# Changing a minibinder against a probable glutathione S-transferase

The target was a probable glutathione S-transferase from Mesangiospermae.

Target sequence: MAEVKLLGLRYSPFSHRVEWALKIKGVKYEFIEEDLQNKSPLLLQSNPIHKKIPVLIHNGKCICESMVILEYIDEAFEGPSILPKDPYDRALARFWAKYVEDKGAAVWKSFFSKGEEQEKAKEEAYEMLKILDNEFKDKKCFVGDKFGFADIVANGAALYLGILEEVSGIVLATSEKFPNFCAWRDEYCTQNEEYFPSRDELLIRYRAYIQPVDASK

Starting binder: SNRELRERLEGIRRGVRLMLGPDSPYAAVLRSDRELLRAVRRLLRRIRAALRRGAGRDDDDDPSDEAEAEARALRSRFDDLAFEAFWESLGS

All structures and effects on binding described here are a model's predictions, not measurements.

## Step 1: G to V at position 91

The starting binder was the reference, the best design so far. Its G91, in the loop ending the chain, grazed target F14, K52 and I53. Valine there was predicted to impair binding. The variant had no reliable placement on the target, perhaps because a branched side chain needs room that glycine does not.

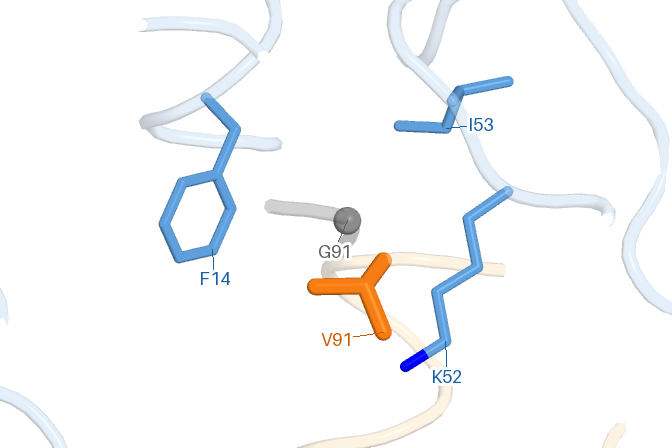
G to V at position 91 near target F14, K52 and I53, with the old side chain gray, the new one orange and target residues blue. In every panel, a dashed line is a polar contact in that particular model; some don't hold up in repeat predictions, and the text doesn't count them.

## Step 2: S to D at position 89

Binder S89, in helix 4, rested against target L36. With aspartate, the modelled interaction was about as strong as before. D89 still lay against L36, suggesting that this spot tolerated a charge. The reference stayed.

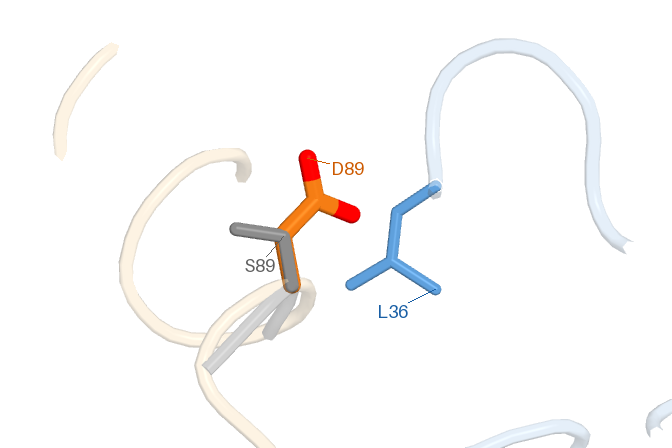
S to D at position 89 beside target L36.

## Step 3: R to V at position 31, F to Y at 86, E to L at 88, L to R at 90

Binder R31, in helix 2, hydrogen-bonded to target Q37. In helix 4, F86 lay against target W108, F112, Y206 and Y209, and E88 against K52. L90 nestled among target Y11, S12, F14 and W108, its backbone hydrogen-bonded to S12.

Together, the changes were predicted to impair binding greatly and were dropped. No dependable complex emerged. Arginine's charge in a largely aromatic pocket is a plausible cause, but no change was isolated.

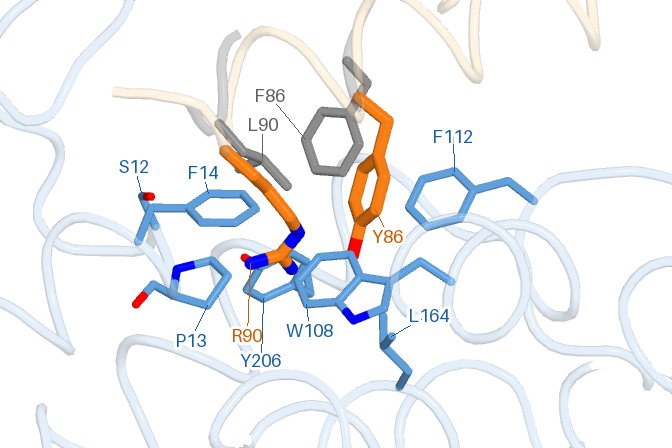
L to R at position 90 and F to Y at 86, laid onto the earlier pose, with target residues including F14, W108 and Y206.

## Step 4: G to F at position 91

Phenylalanine replaced the binder glycine that skimmed target F14, K52 and I53. The modelled interaction got weaker, and the binder's placement was uncertain. An aromatic ring might suit F14 and I53 chemically, but probably lacked space.

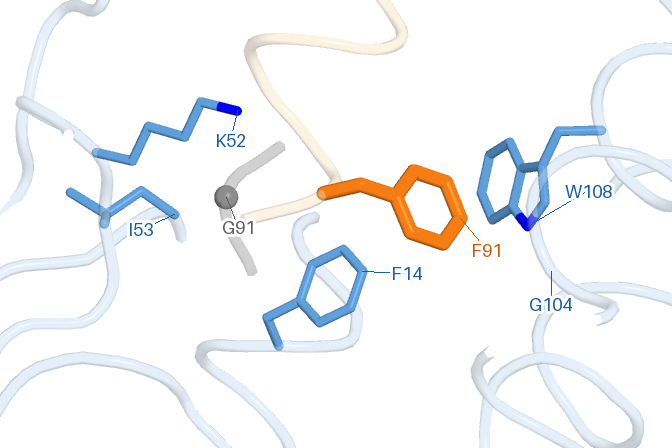
G to F at position 91 among target F14, K52, I53, G104 and W108.

## Step 5: G to P at position 91

The same glycine, lightly touching target F14, K52 and I53, became proline. Predicted binding fell sharply, with no trustworthy pose. Proline restricts the backbone, which may have kept neighbouring binder S92 from its hydrogen bonds to target I53, E65 and S66.

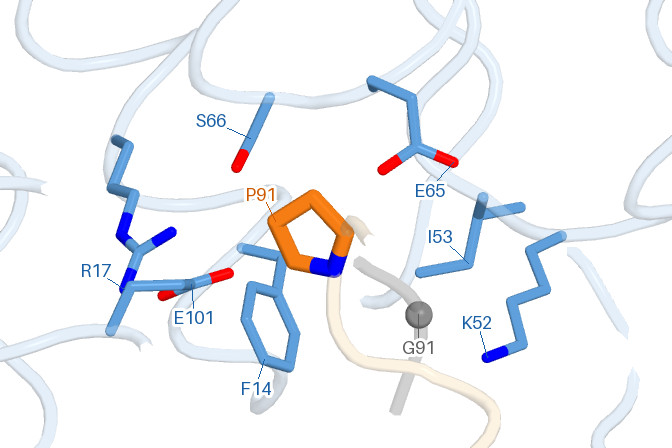
G to P at position 91, laid onto the earlier pose, with target residues including F14, I53, E65 and S66.

## Step 6: D to E at position 79

Binder D79, in helix 4, only brushed target F112 and K114. Glutamate left predicted binding essentially unchanged. The longer side chain settled against K114, but apparently gained little by it, and the reference stayed.

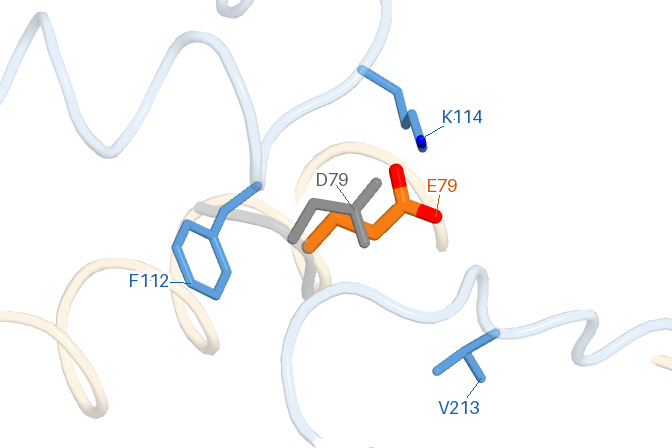
D to E at position 79 near target F112, K114 and V213.

## Step 7: R to M at position 31

Methionine replaced the binder arginine that hydrogen-bonded to target Q37. The modelled interaction held about level, so the change was not kept. M31 made no lasting target contact, while binder D80 came to rest against target E117. The arginine's hydrogen bond seemed dispensable.

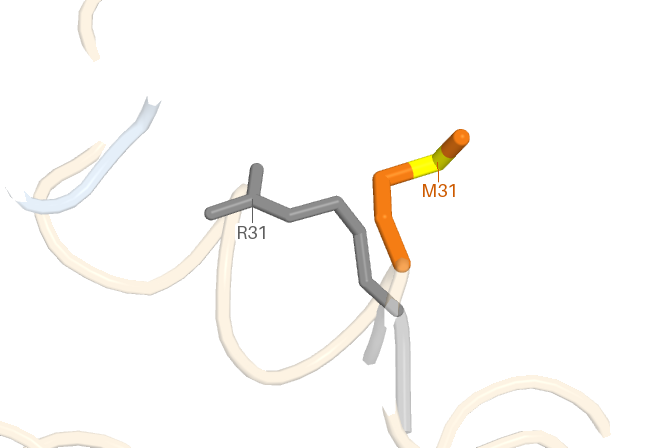
R to M at position 31, with the old binder laid onto the new pose and no target residue close enough to draw.

## Step 8: D to K at position 79, D to T at 80, L to E at 90, G to A at 91

Binder D79 grazed target F112 and K114, and D80 sat near the like-charged target E117. L90 filled the pocket by target Y11, F14 and W108, while G91 skimmed F14, K52 and I53.

The modelled interaction got much weaker, and the set was discarded. No convincing pose remained. Burying glutamate at 90 or crowding 91 could explain this, though the effects cannot be separated.

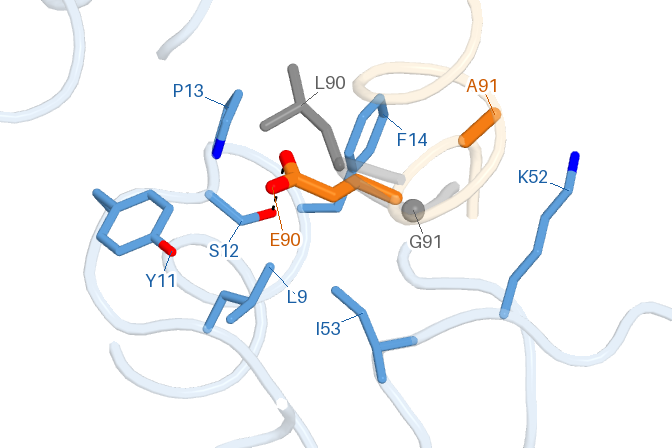
L to E at position 90 and G to A at 91, with target residues including Y11, F14 and I53.

## Step 9: D to P at position 80

Binder D80, in helix 4 near the negative charge of target E117, became proline. This was predicted to impair binding, and the complex was poorly defined. Any relief from repulsion was probably outweighed by disruption of the helix, since proline cannot donate a backbone hydrogen bond.

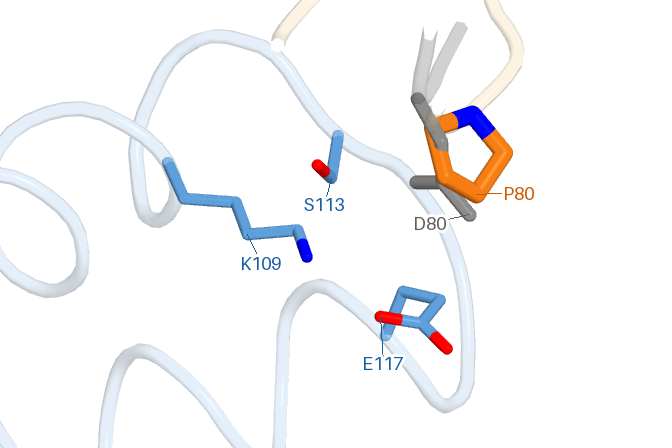
D to P at position 80 near target K109, S113 and E117.

## Step 10: S to G at position 89

Glycine replaced the binder serine lying against target L36. Predicted binding hardly moved, and the reference stayed. G89 only brushed target L9, L36 and I53, but binder F86 reached L36 and E88 formed a salt bridge with target K39. As with aspartate, the side chain at 89 appeared to matter little.

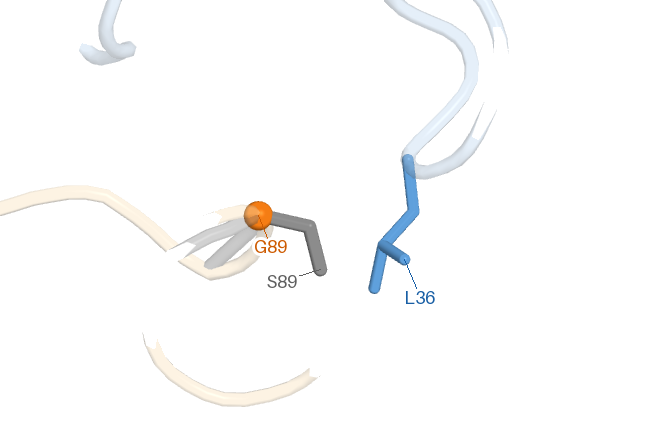
S to G at position 89 beside target L36.

## Step 11: G to E at position 91

Binder G91, just within reach of target F14, K52 and I53, became glutamate. The modelled interaction weakened, leaving no reliable pose despite the opposite charge on K52. Branched, aromatic, cyclic and acidic replacements had all fared worse, pointing to a need for glycine's smallness or backbone freedom.

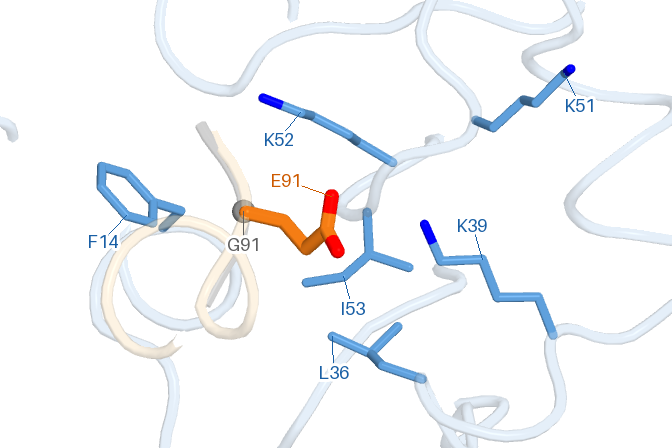
G to E at position 91, with target residues including F14, K52 and I53.

## Step 12: F to M at position 86, W to L at 87, G to Y at 91, S to Y at 92

Binder F86 lay against target W108, F112, Y206 and Y209, and W87 against F14, G104, A105 and W108. G91 grazed target F14, K52 and I53, while S92 hydrogen-bonded to I53, E65 and S66.

A large loss of binding was predicted, and the set was dropped. The binder had no credible placement. Removing aromatic rings from the helix and crowding the tail may both have contributed.

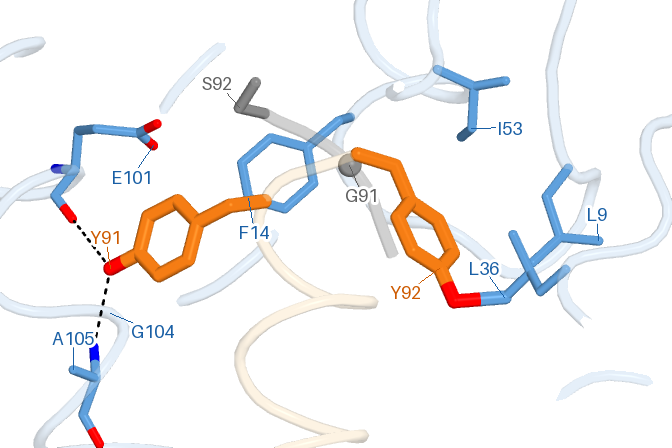
S to Y at position 92 and G to Y at 91, with target residues including F14, I53 and E101.

## Step 13: E to Q at position 88

Binder E88, in helix 4, rested against target K52. Glutamine was predicted to improve binding, and this variant became the reference.

Q88 only grazed K52, and binder S89 lost its contact with target L36. Elsewhere, binder D23 and R31 made hydrogen bonds with target Q37 involving backbone atoms, and A28 met target K39. Local contacts did not explain the gain; removing the charge may have let the binder settle differently.

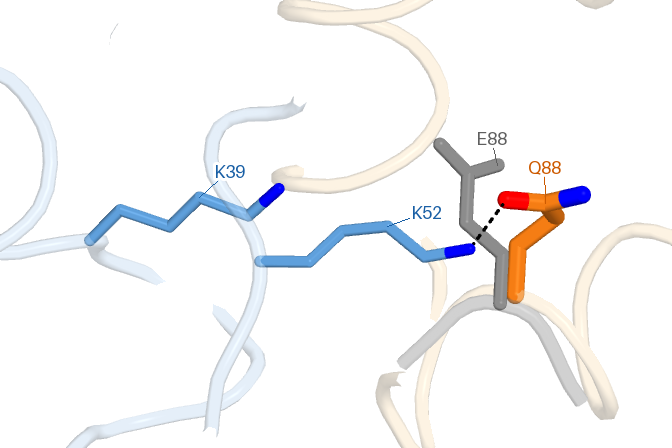
E to Q at position 88 near target K39 and K52.

## Step 14: D to T at position 79

In the new reference, binder D79 lightly touched target S113 and K114. With threonine, the modelled interaction got much stronger, and the change was carried forward alongside Q88.

T79 sat against target F112 and S113. Binder R14 gained a hydrogen bond to the backbone of target A215, L18 met P212, and P25 met A208. The contacts of binder D23 with Q37, A28 with K39 and W87 with F14 were lost. Uncharged and bearing a methyl group, threonine probably suited F112 better than either acid, and may have helped the binder lean onto the target's last helix.

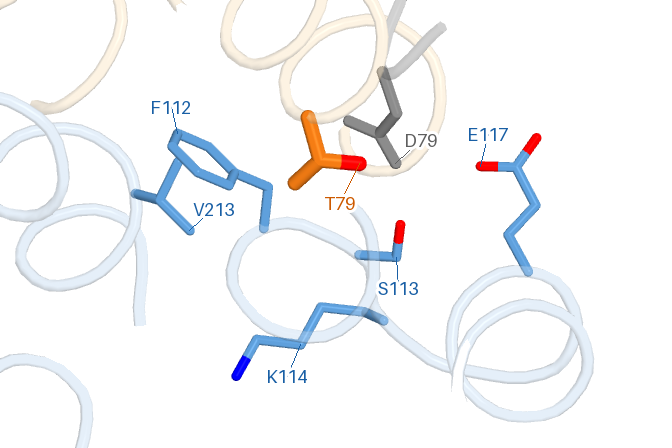
D to T at position 79, with target residues including F112, S113 and K114.

## Step 15: E to R at position 10, I to L at 12, P to A at 25, D to P at 65

Binder E10 in helix 1 and D65 in helix 4 had no lasting target contacts. I12, in helix 1, brushed target S216, and the loop residue P25 lay against target A208 and Y209.

The combination was predicted to improve binding and became the reference. The new residues kept their predecessors' contacts, or lack of them. However, binder R75 now met target S216, while T79 reached K109 and hydrogen-bonded to the backbone of F112. The benefit was presumably indirect, and no single change can be credited.

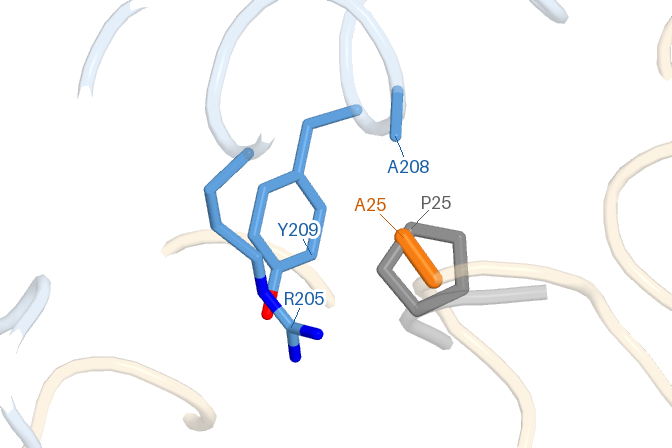
P to A at position 25 near target R205, A208 and Y209.

## Step 16: L to M at position 90

Binder L90 sat among target Y11, P13, F14 and W108, its backbone hydrogen-bonded to S12. Methionine made no appreciable difference to predicted binding and was not kept. M90 preserved those contacts and reached target Y206 and Y209, while binder W87 lost touch with G104. The pocket seemed to accept either hydrophobic side chain.

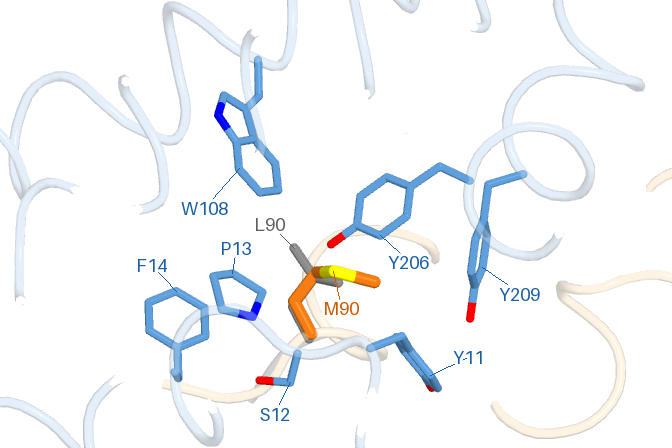
L to M at position 90, with target residues including Y11, F14, W108 and Y209.

## The best design

The design from step 15 was best overall, with a confidently modelled interface and far stronger predicted binding than the start. It carried R10, L12, A25, P65, T79 and Q88.

Final binder: SNRELRERLRGLRRGVRLMLGPDSAYAAVLRSDRELLRAVRRLLRRIRAALRRGAGRDDDDDPSPEAEAEARALRSRFTDLAFEAFWQSLGS

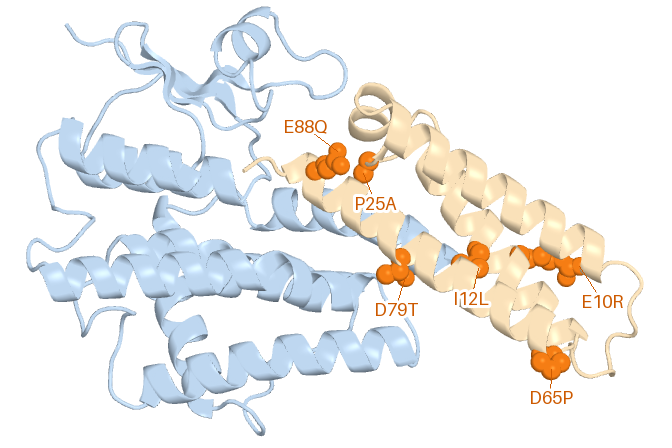
The whole final complex, with the target pale blue, the binder pale orange and side chains that differ from the start as orange spheres.

## What this target wants

The predictions favored a hydrophobic face on binder helix 4, with F83, F86, W87 and L90 gathered around target W108 and nearby F14, A105 and F112. Position 90 took leucine or methionine; the aromatic residues were never changed alone, so their importance is inferred mainly from contacts. At the tail, the predictions favored glycine at 91, beside an S92 that hydrogen-bonded to target I53, E65 and S66.

Uncharged polar residues were preferred to acids at binder positions 79 and 88: threonine by target F112 and glutamine by K52. Binder R14, L18, M19, A25, Y26, R75 and F78 extended the modelled interface along target A208 to K217, while positions 31 and 89 tolerated the single changes tried.

The predictions argued against replacing G91 and against proline at 80. Charge at 90 also looked unfavorable, though it was tried only alongside other changes.